Biochemist: The target is a RelE family toxin from a Campylobacterales toxin-antitoxin system.

Target sequence: MSYEVNVVDEFKKDVKKLFKKYKSIKGDILELIEVLEEDYSVGIHLGNDLYKIRVKNSDVGGKSGGYRVIYYTKLSNNSVYLLTIYSKTQKENIDVKILQPIIDKLNKVVDGEG

Starting minibinder: MRKELKKKIEFYKKVFSELPNSPGMLFINILMEKLEEAEKEGEEKIEEVEKELEELLSNKQFQKQFEKALKKKKQ

Backbone model:
């Protein structure tokens, strides 16, 4: 167990919305966490310590479905932060600039506490 | 029993309030919402929530997160 995985408020809100449609989302997220705890770099690096990874959606058949998760790595703390999750059918792309306030807030709390 | 199941989920939620950013808190809140829906739908759905809780409680990362939250609560 090399990395601690945490979830931010925006990710929690996203999960609550997706759960209304996809009742198996808990299991799909558990699998993701297990993967990221072993190797944070399995996703696509977006720059600025951000990564994107595709996660299977067990409630949808076929390979074209799934979730996308954007996560932030803070290696000084051996931590990974899940920032947002969306289904592929909800959004084509996310502008990573909208994630910056979330990252800034997270770093203020983490760095201020030591 | 649905009353006992609800009390059990509420217990974990109270302990996990010490670690609001833990995935454990997220998963407990999902199960609370599933239980609220299941209470309107019937016993089969309540049994499904109970099974999901037991699976979560057996997960090693959840157990580790719970122990961390419990230790913090006792401080």
């Amino acid at each position: 167990m090399s990395y601690e995985v945490n979830v931010v408020d925006e990710f929690k809100k996203d999960v609550k919305k997706l759960f209304k449609k996809y009742k198996s989302i808990k299991g799909d997220i558990l699998e993701l966490i297990e993967v990221l705890e072993e190797d944070y770099s399995v996703g696509i690096h977006l720059g600025n310590d951000l990564y994107k990874i595709r996660v299977k959606n067990s409630d949808v058949g076929g390979k074209s479905g799934g979730y996308r998760v954007i996560y932030y790595t803070k290696l000084s703390n051996n931590s990974v932060y899940l920032l947002t999750i969306y289904s592929k059918t909800q959004k084509e792309n996310i502008d990573v600039k909208i994630l910056q306030p979330i990252i800034d807030k997270l770093n203020k709390v983490v760095d201020g506490e030591g | 029993m649905r009353k006992e199941l609800k009390k059990k989920i509420e217990f974990y939620k109270k302990v996990f309030s010490e670690l609001p950013n833990s995935p454990g808190m997220l998963f407990i809140n999902i199960l609370m919402e599933k239980l609220e829906e299941a209470e309107k739908e019937g016993e089969e759905k309540i049994e499904e929530v109970e099974k999901e809780l037991e699976e979560l409680l057996s997960n090693k990362q959840f157990q580790k997160q719970f122990e961390k939250a419990l230790k913090k609560k006792k401080q």

Structural biologist: All structures and effects here are computed predictions, not measurements.

Biochemist: What does changing binder loop residue Asn21 to Gln do?

Structural biologist: It is predicted to be harmless. Gln loses the hydrogen bond to target Lys12 but keeps the backbone pairing with Val7, so that side-chain bond seems dispensable. The starting design remains the baseline.

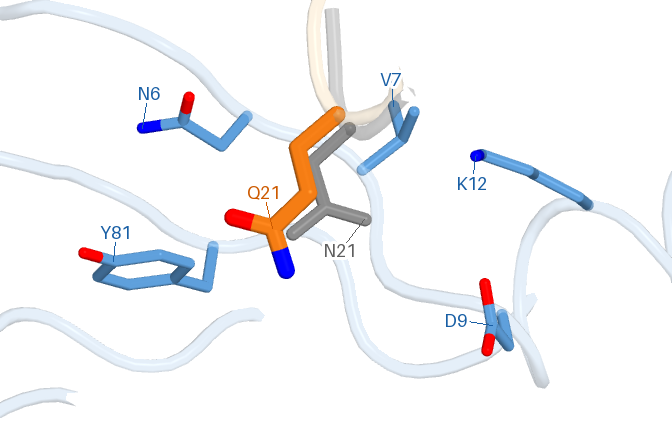
Binder Asn21 to Gln near target Val7 and Lys12, with the old side chain gray, the new one orange and target residues blue. Here and below, any dashes link polar atoms that lie close in one sampled model; the discussion ignores those that don't recur across predictions.

Biochemist: And Lys34 to Glu, in the binder's second helix?

Structural biologist: That is predicted to boost binding, and becomes the baseline. Residue 34 still touches target Phe19 but loses a hydrogen bond to the Lys23 backbone. The binder shifts, and its Glu33 forms a salt bridge with target Lys16. Negative charge probably suits this lysine-rich surface.

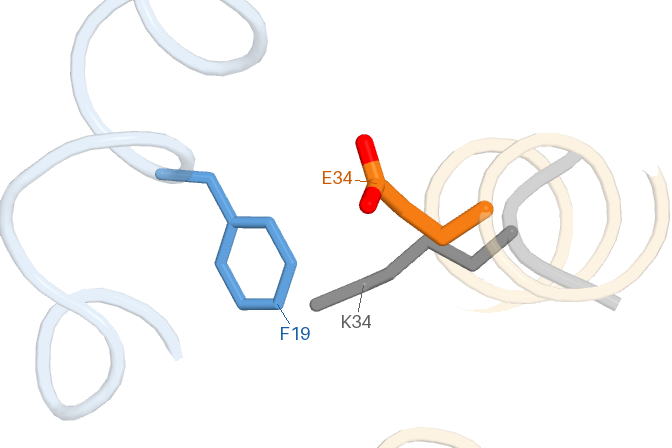
Binder Lys34 to Glu beside target Phe19, with the old binder overlaid on the new pose.

Biochemist: What about Asn59 to Arg, in a binder loop?

Structural biologist: The predicted effect is negative. Arg touches target Leu30 as Asn does, but the binder's second helix loses contacts with target Val15 and Phe19, which may explain the cost.

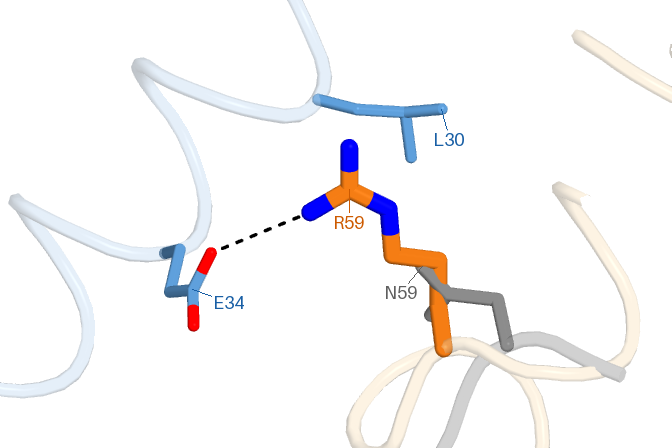
Binder Asn59 to Arg near target Leu30 and Glu34, with the old binder overlaid on the new pose.

Biochemist: And Asn59 to Ala?

Structural biologist: It is expected to hurt. Ala loses the contact with target Leu30, presumably because it is too short. The baseline keeps Asn59.

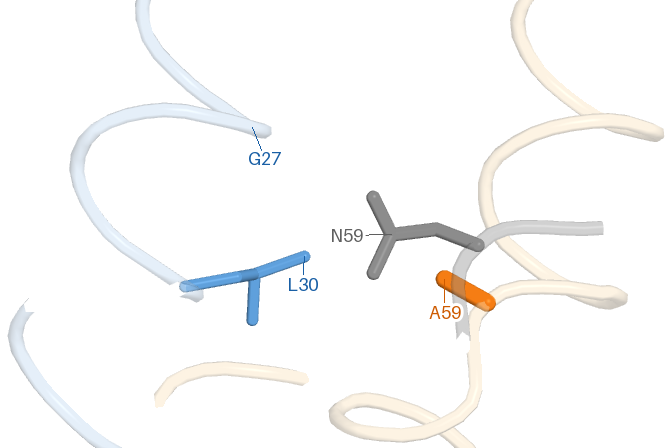
Binder Asn59 to Ala near target Gly27 and Leu30.

Biochemist: How about Phe27 to Arg with Ile30 to Glu, in the binder's second helix?

Structural biologist: Together they are predicted to be very harmful, leaving no reliable bound arrangement. In the baseline, Phe27 lies against target Val15, Lys26, Ile29 and Leu30, and Ile30 against Val15, Lys16 and Phe19. Charges probably suit this greasy patch poorly, though this design cannot apportion the blame.

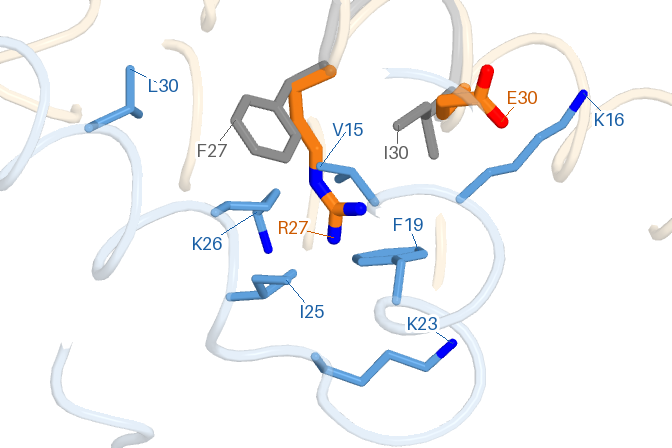
Binder Phe27 to Arg and Ile30 to Glu, overlaid on the earlier pose near target Val15, Phe19 and Leu30.

Biochemist: What about Asn59 to His, plus Lys73 to Tyr in the binder's fourth helix?

Structural biologist: The pair is expected to help and joins the baseline. His59 keeps the contact with target Leu30, while neither residue at 73 steadily touches the target. Binder Lys64 and Lys68 gain salt bridges with target Glu37 and Glu4, respectively. Neither substitution can take the credit alone.

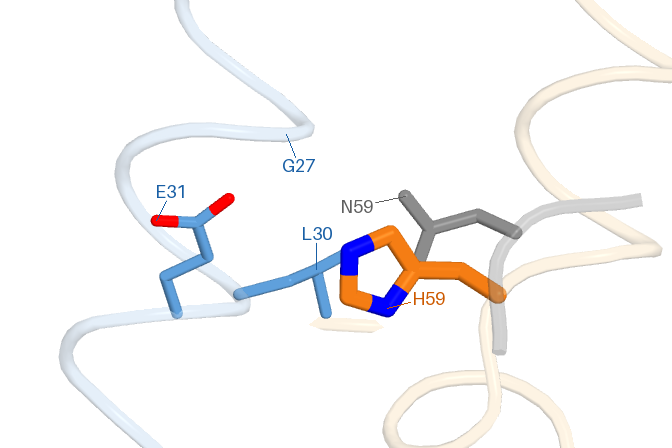
Binder Asn59 to His near target Gly27, Leu30 and Glu31.

Biochemist: How does Leu26 to Ile fare, in the binder's second helix?

Structural biologist: It is predicted to diminish binding. Ile keeps Leu's contacts with target Phe11, Lys12 and Val15 and adds Val7, but binder Lys68 loses its salt bridge. Ile branches closer to the backbone, which may fit less well here. Leu stays.

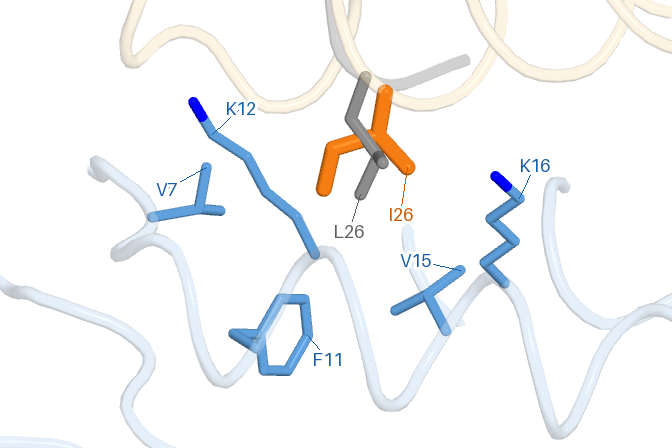
Binder Leu26 to Ile among target Val7, Phe11, Lys12 and Val15.

Biochemist: And the binder's Glu34 to Asp?

Structural biologist: The predicted effect is negative, so Glu stays. Both touch target Phe19, but Asp loses the salt bridge that Glu makes with Lys23 in this baseline. The charge is unchanged, so reach probably matters.

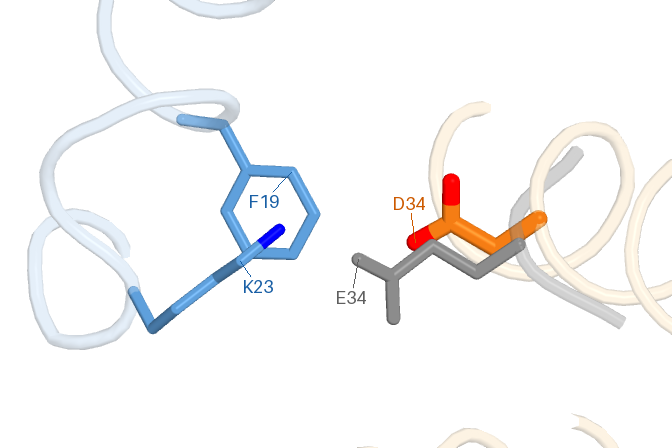
Binder Glu34 to Asp near target Phe19 and Lys23.

Biochemist: What about Glu52 to Leu, in the binder's third helix?

Structural biologist: That is expected to hurt badly and is dropped. Leu gains contact with target Phe19 but gives up the salt bridge to Lys26, whose charged tip probably needs a polar partner.

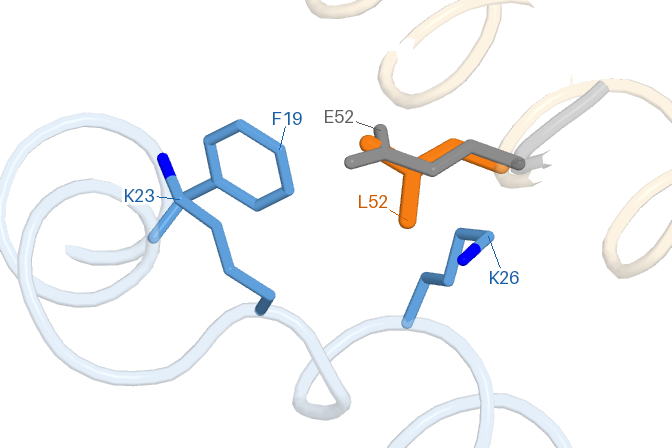
Binder Glu52 to Leu near target Phe19, Lys23 and Lys26.

Biochemist: And Pro23 to Ile with Leu26 to Ile, in the binder's second helix?

Structural biologist: The combination is predicted to be harmful, leaving the baseline unchanged. Ile23 keeps Pro's contacts with target Val7 and Ile33 and adds Phe11, Ile29 and Leu30, while Ile26 again adds Val7. However, binder Phe27 loses target Leu30, and binder Gln61 loses its hydrogen bond to target Glu37. Ile26 is unfavorable alone, so Ile23's role is unclear.

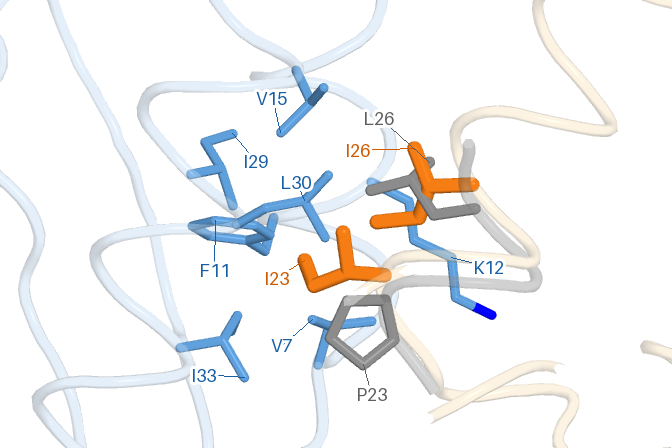
Binder Pro23 to Ile and Leu26 to Ile near target Val7, Phe11, Val15 and Ile33.

Biochemist: What does the binder's Phe27 to Asp do?

Structural biologist: It is predicted to diminish binding sharply, and no trustworthy placement emerges. The baseline's ring covers target Lys26, Ile29 and Leu30. A short, charged side chain probably cannot replace that surface, and would be costly to bury.

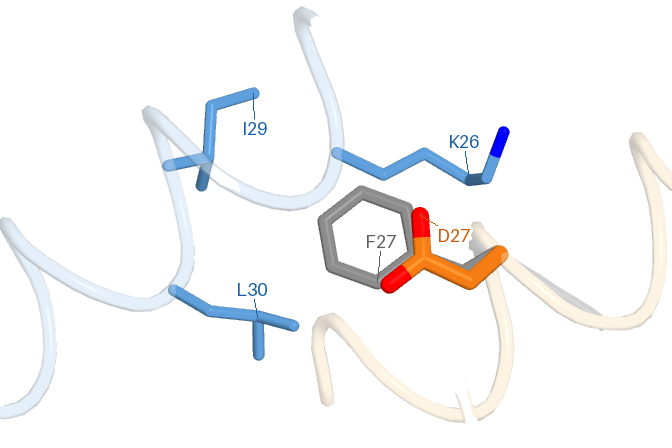
Binder Phe27 to Asp, overlaid on the earlier pose near target Lys26, Ile29 and Leu30.

Biochemist: And Phe62 to Tyr, in the binder's fourth helix?

Structural biologist: The predicted effect is neutral. Phe only grazes target Leu30, and Tyr's fuller contact brings no clear gain. The baseline keeps Phe.

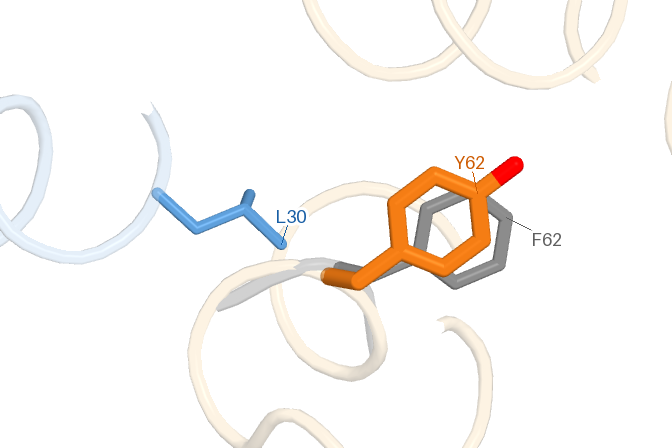
Binder Phe62 to Tyr beside target Leu30.

Biochemist: How about the binder's Glu52 to Gln?

Structural biologist: It is predicted to be helpful and enters the baseline. The salt bridge with target Lys26 becomes a hydrogen bond, and Gln also touches Phe19 and hydrogen-bonds to the Lys23 backbone. An amide can both donate and accept hydrogen bonds, which may explain its advantage over Glu and Leu.

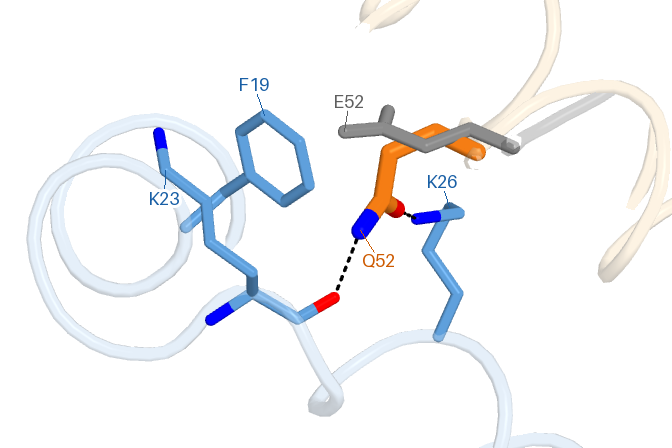
Binder Glu52 to Gln near target Phe19, Lys23 and Lys26.

Biochemist: And the binder's Leu26 to Tyr?

Structural biologist: The predicted effect is strongly negative, with no dependable model of the complex. The spot Leu fills against target Phe11, Lys12 and Val15 is probably too tight for the ring. Leu stays.

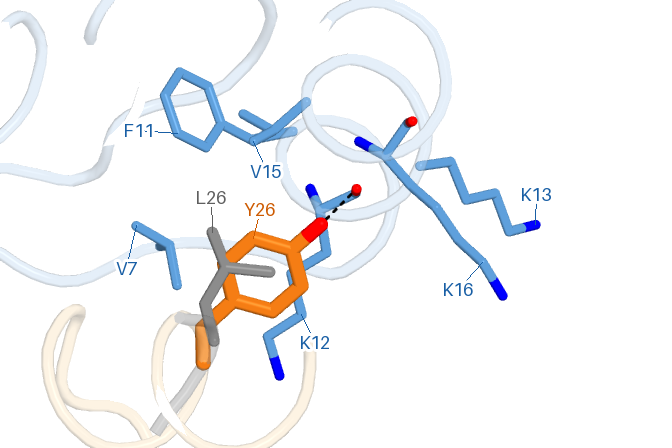
Binder Leu26 to Tyr, overlaid on the earlier pose near target Phe11, Lys12 and Val15.

Biochemist: What about the binder's Ile30 to Leu?

Structural biologist: It is predicted to be harmless. Leu keeps the contact with target Lys16 and loses Phe19, suggesting some latitude in shape here. The baseline retains Ile.

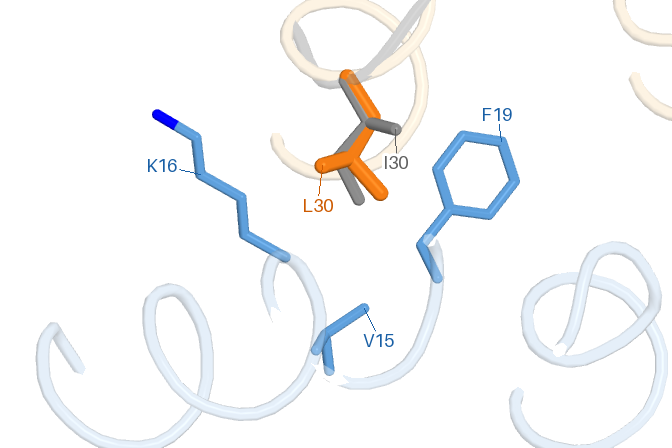
Binder Ile30 to Leu near target Val15, Lys16 and Phe19.

Biochemist: And Gln52 to Glu with His59 to Thr in the binder?

Structural biologist: They are expected to hurt considerably, so neither is kept. Glu restores the salt bridge with target Lys26 but loses Phe19 and the Lys23 backbone, while Thr hardly reaches Leu30. Binder Gln61 also loses target Ile33 and Glu37. Undoing the favorable Gln52 probably explains some of the loss, and Thr may add to it.

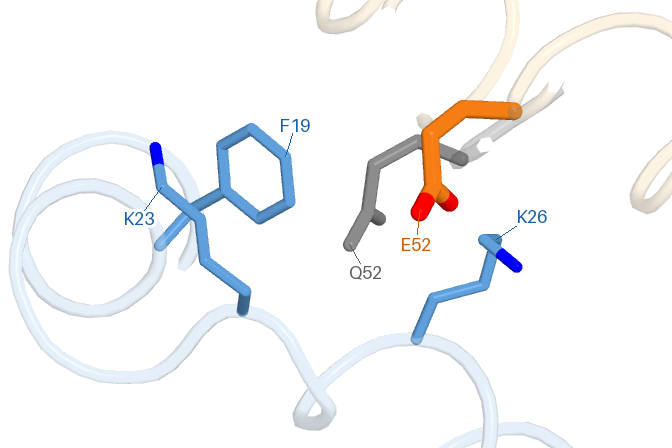
Binder Gln52 to Glu near target Phe19, Lys23 and Lys26.

Biochemist: How does the binder's Phe27 to Glu fare?

Structural biologist: It is predicted to be very harmful. Glu still touches target Lys26 and Leu30 but loses Ile29, and binder Pro23, Ile30 and Gln52 each lose a contact. As with Asp, a charge seems a poor replacement for the ring.

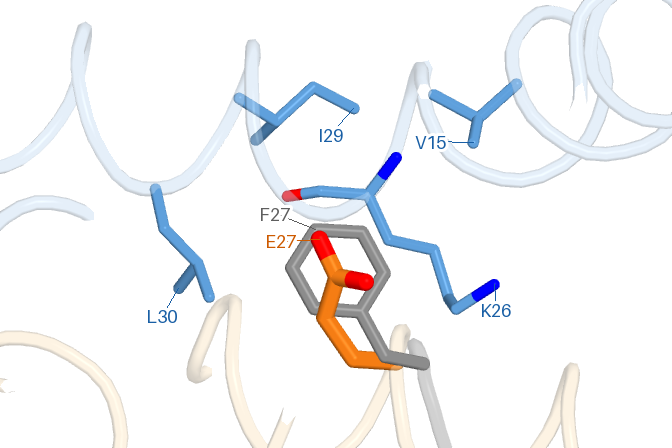
Binder Phe27 to Glu near target Lys26, Ile29 and Leu30.

Biochemist: Which design is best overall?

Structural biologist: The baseline carrying Lys34 to Glu, Glu52 to Gln, Asn59 to His and Lys73 to Tyr. It is predicted to bind far better than the start, with a confidently modelled interface.

Final sequence: MRKELKKKIEFYKKVFSELPNSPGMLFINILMEELEEAEKEGEEKIEEVEKQLEELLSHKQFQKQFEKALKKYKQ

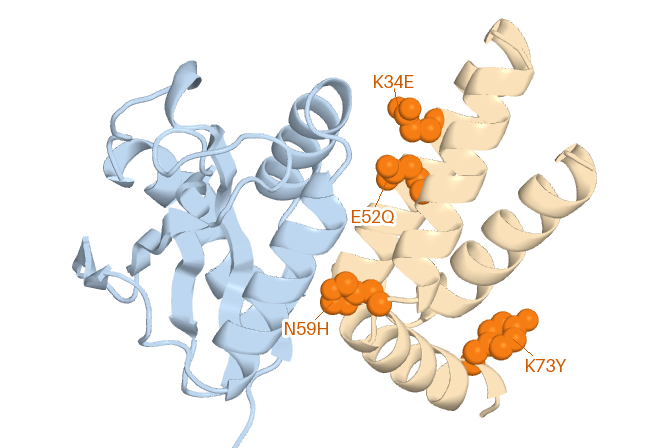
The final complex, with the target pale blue, the binder pale orange and side chains that differ from the start as orange spheres.

Biochemist: So what does this target want from a binder?

Structural biologist: The predictions favor a hydrophobic center: binder Leu26 against target Phe11 and Val15, Phe27 against Ile29 and Leu30, and Ile or Leu at binder position 30. Beside it, binder Pro23 meets target Val7 and Ile33, and residue 21 pairs its backbone with Val7.

Around that center, they favor polar side chains with enough reach: binder Glu33 and Glu34 toward the target's lysine-rich surface, and Gln52 at target Lys23 and Lys26. Binder His59 rests on target Leu30, though its benefit is seen only together with Tyr73. Binder Gln61 and Lys64 engage target Glu37, and Lys68 meets Glu4.

They argue against charge at binder position 27, Ile or Tyr at 26, Lys or Asp at 34, Leu at 52, and Ala or Arg at 59. Extra hydrophobic contacts alone do not ensure better predicted binding.